# An antibody Fv against a Sphingomonas phosphonate transporter

The binder covers an acidic surface made of a helical stretch near the target's N-terminus, a short strand and a loop near its C-terminus. The target is a phosphonate transporter from an unclassified Sphingomonas, possibly just one domain of it. All structures and binding outcomes here are computed, and none comes from an assay.

Target: MSEASFETVAIGDLDGMTADERDALPYGVVGFGADTNVAIYNATEARMSGLDPSTVVGVPFFDAVGQCMNNFMVAQRFEDEAAIDDIIPYVLTLRMRPTKVRLRLLADQEIPYRYILIER

Starting Fv: VH: EVQLVQSGAEVKKPGASVKVSCKASGYTFRQYYIYWVRQAPGQGLEWIGEILALNGKTNFNEKFKSRATLTVDTSTSTAYLELSSLRSEDTAVYYCARPSFVSYWGQGTLVTVSS VL: DIQMTQSPSSLSASVGDRVTITCKASQNIGNSLAWFQQKPGKAPKGLIYSASILQSGVPSRFSGSGSGTDFTLTISSLQPEDFATYYCQQSYRHPRTFGQGTKVEIK

The predicted pose of the binder on its target:
Amino acid sequence: MSEASFETVAIGDLDGMTADERDALPYGVVGFGADTNVAIYNATEARMSGLDPSTVVGVPFFDAVGQCMNNFMVAQRFEDEAAIDDIIPYVLTLRMRPTKVRLRLLADQEIPYRYILIER
Amino acid sequence: EVQLVQSGAEVKKPGASVKVSCKASGYTFRQYYIYWVRQAPGQGLEWIGEILALNGKTNFNEKFKSRATLTVDTSTSTAYLELSSLRSEDTAVYYCARPSFVSYWGQGTLVTVSS
Amino acid sequence: DIQMTQSPSSLSASVGDRVTITCKASQNIGNSLAWFQQKPGKAPKGLIYSASILQSGVPSRFSGSGSGTDFTLTISSLQPEDFATYYCQQSYRHPRTFGQGTKVEIK
């Protein structure tokens, strides 16, 4: 099994990576705090979303960039559950273009950032 | 409560090896990196390397790569740093740490290398 | 390797002073910078991660700012317990590197 695959990467590995290691992953990585402000937005997600990380970091994820995930399937889970590791099929509506993806939702009580991994 | 408890101080002669242990408790050991950092007397912090307890993945400062070995024992939640071919300039306090946002550090292990 | 240069190397300040410490990276590191506090005889303690985000339990008088190559740690009103040495560390690329430290002393 690949240590950094979408299905098996550990939240502690993601959290401990250098920025250029996260940028090399073939899937999108978004990390945000309890306040939902984005702290991590890897190069893969930036390229696929068409957004510059400098305009995303510090922004409340679910109020802007991740508005299509501001619902009971994604955002509410991070408010309700202290620990999450779940892969869900999802449709992103970025720039009015529906795109089928898989989301992996990751949270751990010992890690301040919550993560959404995005595989297109 | 997260704790990292390190083994006791060591005195070594040049050319010897030292193995410092770092026992972790209070969190899911296998999911996190353990860093090793040292600090020579009166000096700043120097990163030695790291190990991911899940799979033993390591990254090293090239300065130490030929002499340092990092290992973990997941059954005892313990990380180890072994440094070989010791020199007097390796005299330092050696720290283990679980880095990231909630940063936990061991109490430090003084290693003295004297002829 | 990415070099981290702190300024000043030391400073003297009084309780209540505003203290500013800078850290300059030898290349663009985005926001991949952390700040640590170390008191004599103690292990370092994390203060700031991702350049500007406070670690849990760190007093709000500490703040971090900057991106790219130039970063600042600010203590808005220095307290007696803040006399320590402060280090920046980059985690943009291996090997992770620390600045040389800034010692904050009582005036």

Numbering runs sequentially along each chain, without an antibody numbering scheme. Binder residues are marked VH or VL, and all others belong to the target. Each round alters the parent, the best design so far.

## The acidic helical stretch and the C-terminal loop

Round 1 makes the replacement VL Arg93Thr in CDR-L3, where the arginine lies against Asp20 and forms a salt bridge with it. Modeling suggests that the binder loses much of its affinity, so the parent stays. The variant has no reliably placed complex to inspect. The missing charge pair may contribute, at least in this parent.

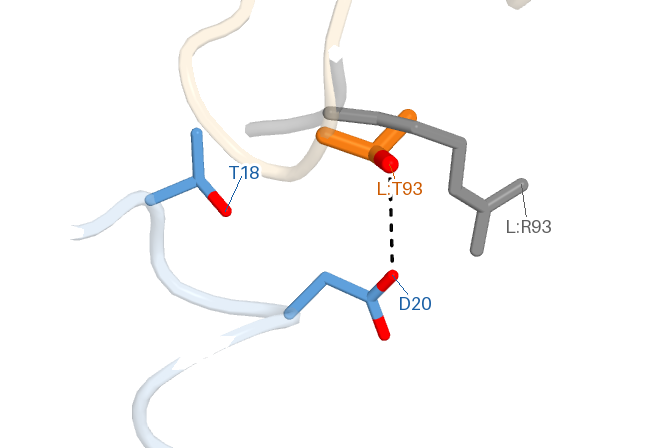
VL Arg93Thr near Thr18 and Asp20, with the old side chain gray, the new one orange and target residues blue. Here and below, any dashes link polar atoms that lie close in one sampled model; the text counts only contacts that most of the models share.

Round 2 tests VH Tyr32Thr in CDR-H1. The tyrosine hydrogen-bonds to Asp108 and rests on Ile111. With this replacement, the predicted hold on the target tightens, and the variant becomes the parent.

The threonine lies against Glu110, and VH Gln31 gains packing and a backbone hydrogen bond there. VH Leu52 reaches Gly12, while VH Tyr33 loses its packing on Asp13 and VH Ser100 its bond to Asp15. A smaller side chain probably lets CDR-H1 settle closer to Glu110.

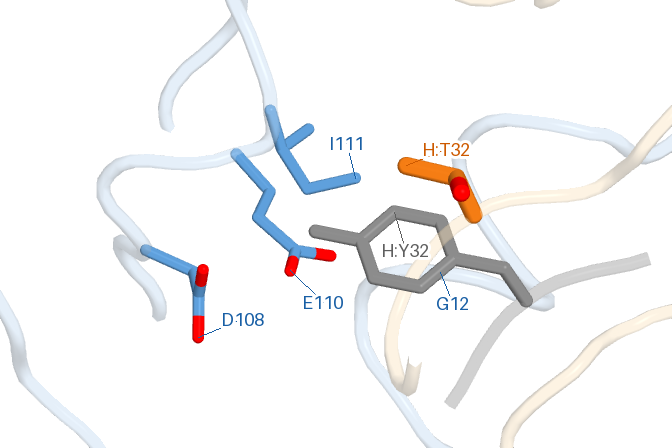
VH Tyr32Thr with Gly12, Asp108, Glu110 and Ile111.

Round 3 introduces VL Arg96Asn, at a CDR-L3 residue that hydrogen-bonds to the backbone of Gly16. So edited, the binder is expected to bind far less strongly, and the parent is kept. No dependable binding pose emerges. Asparagine can donate hydrogen bonds too, but is probably too short to reach this backbone.

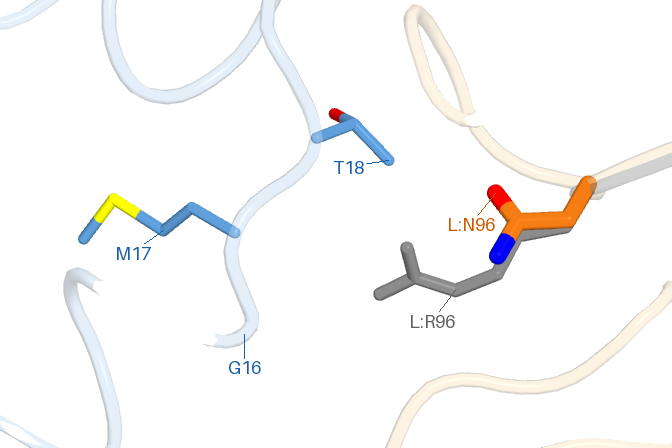
VL Arg96Asn laid onto the parent's pose, beside Gly16, Met17 and Thr18.

## The strand and the neighboring loops

Round 4 tries VL Ser50Met in CDR-L2. In this parent, the serine only grazes Ala39 and Tyr113. Swapped in, methionine leaves predicted binding about the same and is not adopted.

It reaches Ile40, while VH Thr28 gains a hydrogen bond to Glu110 and VH Tyr33 regains its packing on Asp13. However, VH Gln31 and VH Thr32 lose their contacts with Glu110, so gains and losses may cancel.

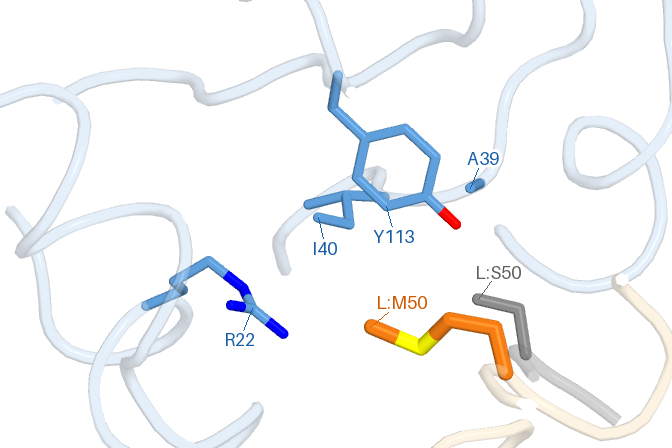
VL Ser50Met with Arg22, Ala39, Ile40 and Tyr113.

Round 5 combines VH Arg98Ser + Phe101Leu in CDR-H3. The arginine, salt-bridged to Glu110 in the starting design, now scarcely meets it, and the phenylalanine rests on Pro112. After both replacements, the binder is predicted to bind tighter, and the pair is carried forward.

The serine has no lasting target contact, the leucine only brushes Pro112, and VH Gln31 and VH Thr32 let go of Glu110. These contacts do not explain the gain. Less bulk may help the loop fit, but neither replacement can be credited alone.

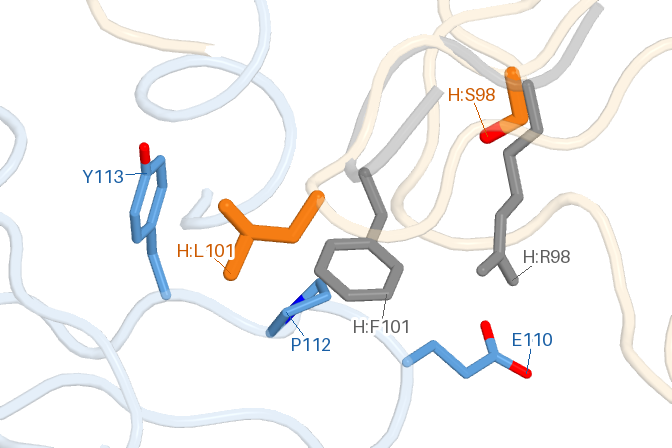
VH Arg98Ser + Phe101Leu with Glu110, Pro112 and Tyr113.

Round 6 makes VL Asn31Asp in CDR-L1, where the asparagine sits against Val57. The model indicates impaired binding, and the parent stays. Aspartate keeps that contact, but a backbone hydrogen bond between VH Thr28 and Glu110 disappears. Since the two side chains are similar in shape, the likely cost is a negative charge next to a nonpolar residue on an already acidic target.

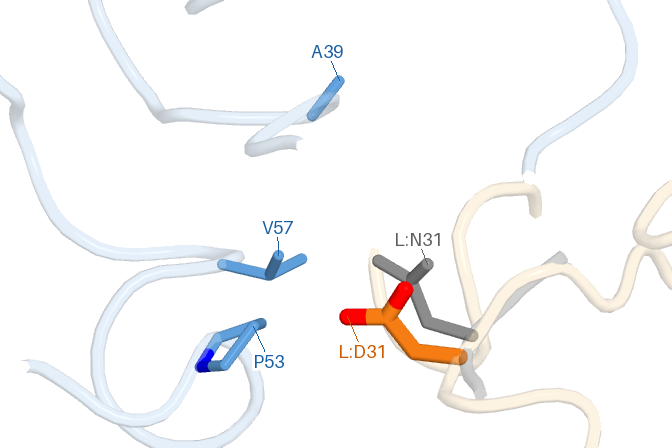
VL Asn31Asp with Ala39, Pro53 and Val57.

## The light-chain side of the interface

Round 7 tests VL Ser32Gly, at a CDR-L1 residue in only slight contact with Ala19. Modeling suggests a large loss of affinity, and the replacement is dropped. The variant cannot be placed on the target with confidence. So slight a contact hardly explains this, but glycine may make the loop too flexible.

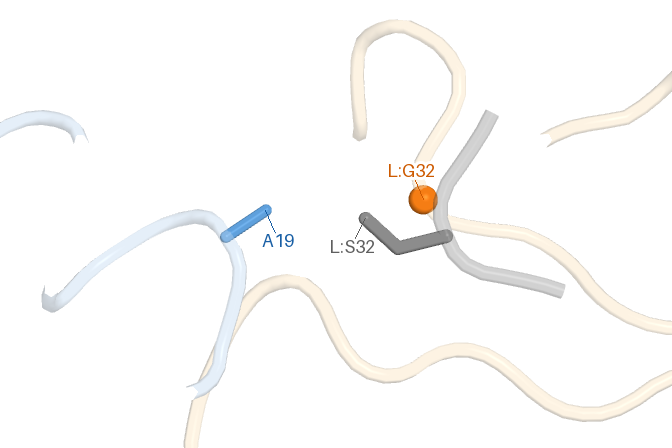
VL Ser32Gly beside Ala19.

Round 8 returns to VL Arg93Thr, now in a parent carrying three VH replacements. The arginine still lies against Asp20 and pairs with its charge. With threonine, the predicted hold is essentially unchanged, and arginine is retained.

The threonine hydrogen-bonds to Asp20, apparently an adequate substitute here. The contrast with round 1 suggests that the value of this salt bridge depends on the rest of the binder.

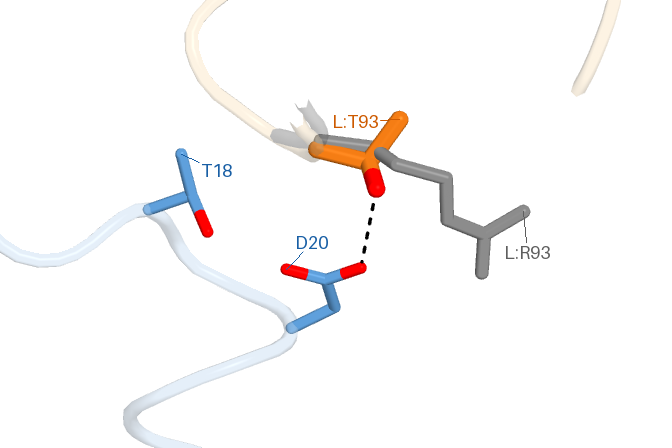
VL Arg93Thr with Thr18 and Asp20.

Round 9 introduces VL Tyr49Val at a framework position next to CDR-L2. The tyrosine lies against Ala39 and Tyr113. Edited this way, the binder is expected to bind more strongly, and it becomes the parent.

Valine makes only a glancing contact with Tyr113. VL Ile53 loses its contact with Ala39, and VH Thr28 its backbone bond to Glu110. The contacts offer no explanation for the gain, though the large ring may have been crowding this edge.

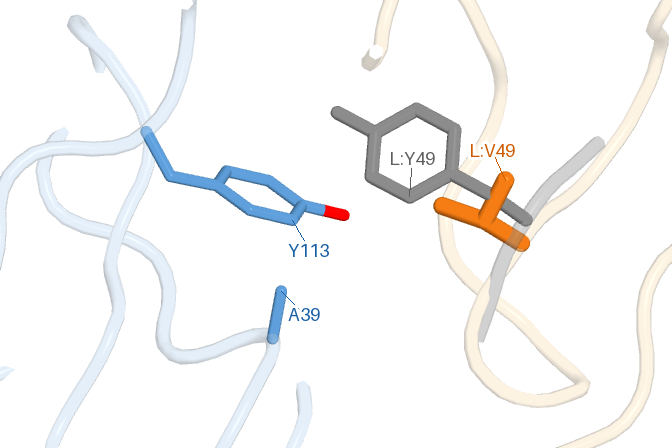
VL Tyr49Val with Ala39 and Tyr113.

Round 10 tries VL Ser50Ile. The serine now rests on Ala39 and hydrogen-bonds to its backbone. Placed in the parent, isoleucine boosts predicted binding and is kept. It gives up the hydrogen bond but still packs against Ala39. A compact, branched hydrocarbon plausibly suits this small nonpolar spot, whereas the longer methionine brought no gain in an earlier parent.

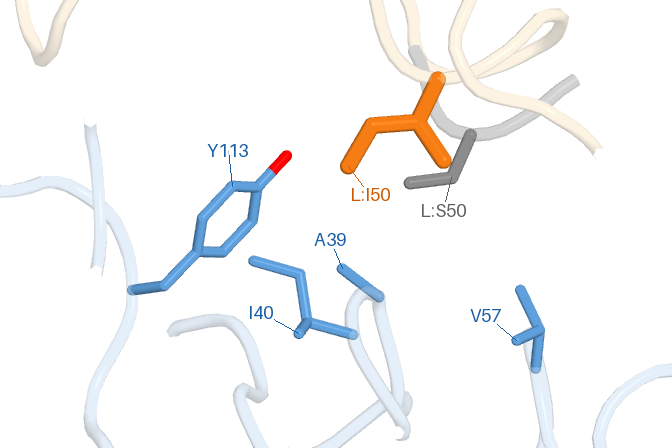
VL Ser50Ile with Ala39, Ile40, Val57 and Tyr113.

Round 11 makes VL Ile50Trp, exchanging the side chain that covers Ala39. After this replacement, the modeled binder holds more loosely, so isoleucine stays. Tryptophan touches both Ala39 and Ile40, but its rigid ring may be too large to sit comfortably. Neither side chain that reaches Ile40 improves on its parent.

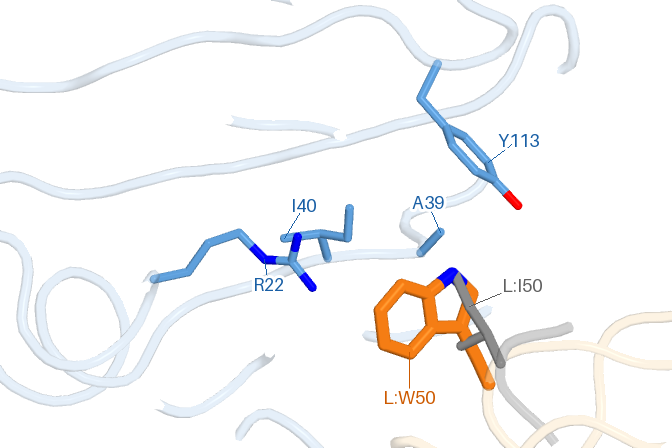
VL Ile50Trp with Arg22, Ala39, Ile40 and Tyr113.

## The heavy-chain loops and their surroundings

Round 12 combines VH Glu50Phe + Leu101Met. The glutamate, in CDR-H2, skims Gly16, while the leucine now lies against Glu110. The model indicates severely impaired binding, and neither replacement is kept. No trustworthy pose is found. A bulky ring near Gly16 could obstruct the target's helix, but its effect cannot be separated from that of methionine.

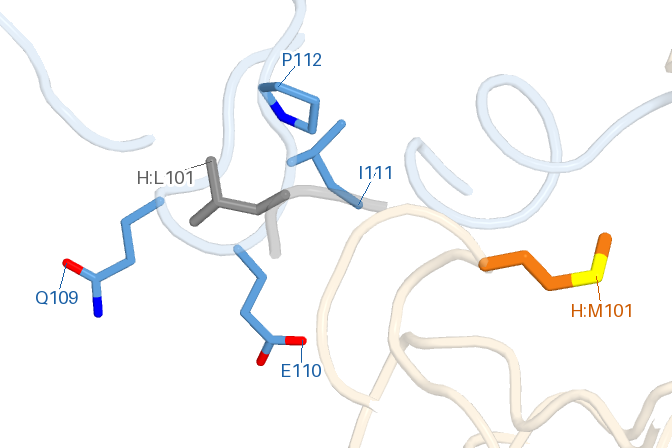
VH Leu101Met laid onto the parent's pose, beside Gln109, Glu110, Ile111 and Pro112.

Round 13 tests VH Ser100Thr in CDR-H3, where the serine hydrogen-bonds to Asp15 in this parent. Modeling suggests that the binder retains about the same affinity, and serine stays. Threonine rests on Pro112 instead of bonding to Asp15, so a small nonpolar contact seems to offset the lost polar one.

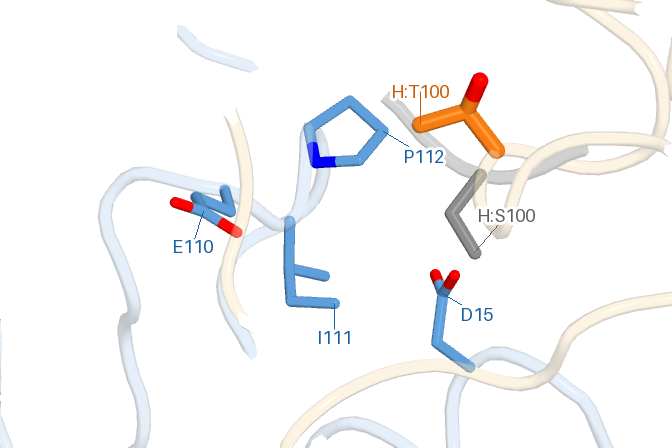
VH Ser100Thr with Asp15, Glu110, Ile111 and Pro112.

Round 14 pairs VH Tyr33Lys + VL Tyr92Asn. The VH tyrosine hydrogen-bonds to Asp13 and covers Gly16. The VL tyrosine lies against Ala19 and Asp20 and makes backbone-to-backbone hydrogen bonds with both. With these replacements, the predicted hold loosens greatly, and the parent stands.

Lysine forms a salt bridge with Asp13 and still touches Gly16, but asparagine keeps only the backbone bond to Asp20. VH Arg30 also loses its salt bridges to Asp108 and Glu110, and VH Gln31 its backbone bond to Glu110. The rings may help seat the binder, though their separate shares are unknown.

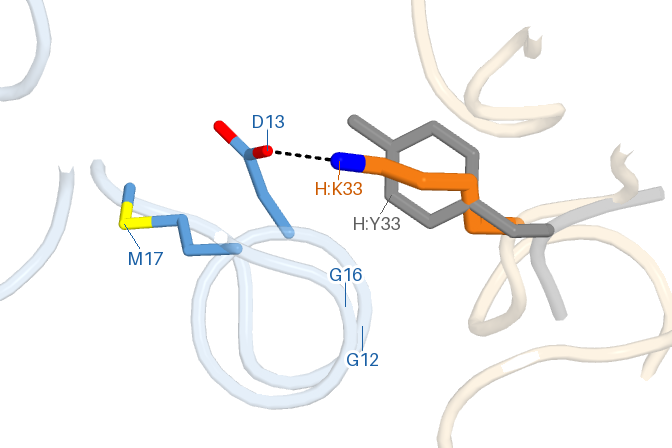
VH Tyr33Lys with Gly12, Asp13, Gly16 and Met17.

Round 15 introduces VH Leu101Tyr, at the CDR-H3 residue resting on Glu110. With this edit, the binder is expected to bind less strongly, so leucine remains. Tyrosine lies on Pro112 instead, as phenylalanine once did, and VH Leu52 loses contact with Gly12. An aromatic ring here may nudge the heavy chain out of position.

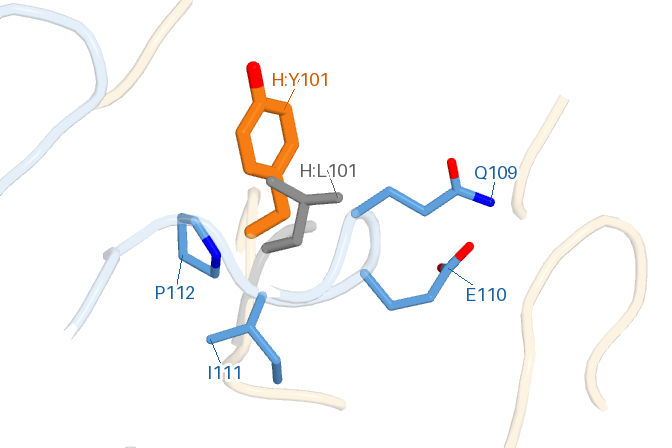
VH Leu101Tyr with Gln109, Glu110, Ile111 and Pro112.

## What the target wants from a binder

The best design comes from round 10 and carries VH Tyr32Thr + Arg98Ser + Phe101Leu with VL Tyr49Val + Ser50Ile. It is predicted to bind far better than the starting Fv, with a confidently modeled interface.

Final Fv: VH: EVQLVQSGAEVKKPGASVKVSCKASGYTFRQTYIYWVRQAPGQGLEWIGEILALNGKTNFNEKFKSRATLTVDTSTSTAYLELSSLRSEDTAVYYCASPSLVSYWGQGTLVTVSS VL: DIQMTQSPSSLSASVGDRVTITCKASQNIGNSLAWFQQKPGKAPKGLIVIASILQSGVPSRFSGSGSGTDFTLTISSLQPEDFATYYCQQSYRHPRTFGQGTKVEIK

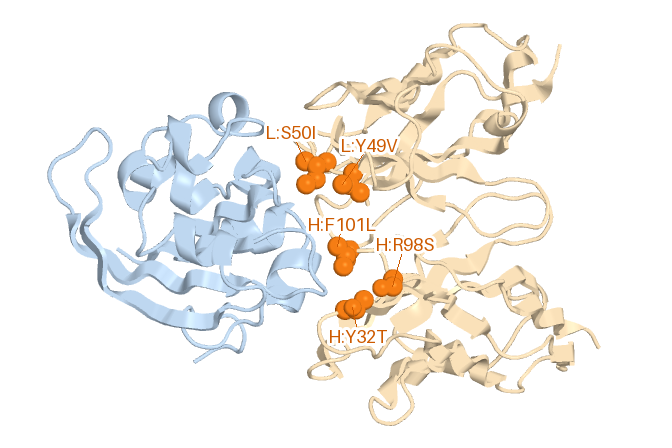
The final complex, with the target pale blue, the binder pale orange and side chains that differ from the start as orange spheres.

The predictions favor positive charges and hydrogen-bond donors facing the target's acids. VH Tyr33 and VH Lys57 engage Asp13, VH Arg30 pairs with Asp108 and Glu110, and VH Tyr27 and VH Gln31 also hold Glu110. From CDR-L3, VL Arg96 reaches the Gly16 backbone, VL His94 bonds to Glu21, and VL Ser91 and VL Tyr92 make backbone bonds at Ala19 and Asp20. VL position 93 is safest as arginine, since threonine serves in only one of the two parents tested.

Around the strand and C-terminal loop, the predictions favor modest side chains: threonine at VH 32, serine at VH 98 together with leucine at VH 101, serine or threonine at VH 100, valine at VL 49 and isoleucine at VL 50. They disfavor large rings at these edge positions where tested, aspartate at VL 31, glycine at VL 32 and asparagine at VL 96, as well as the pairs VH Glu50Phe + Leu101Met and VH Tyr33Lys + VL Tyr92Asn.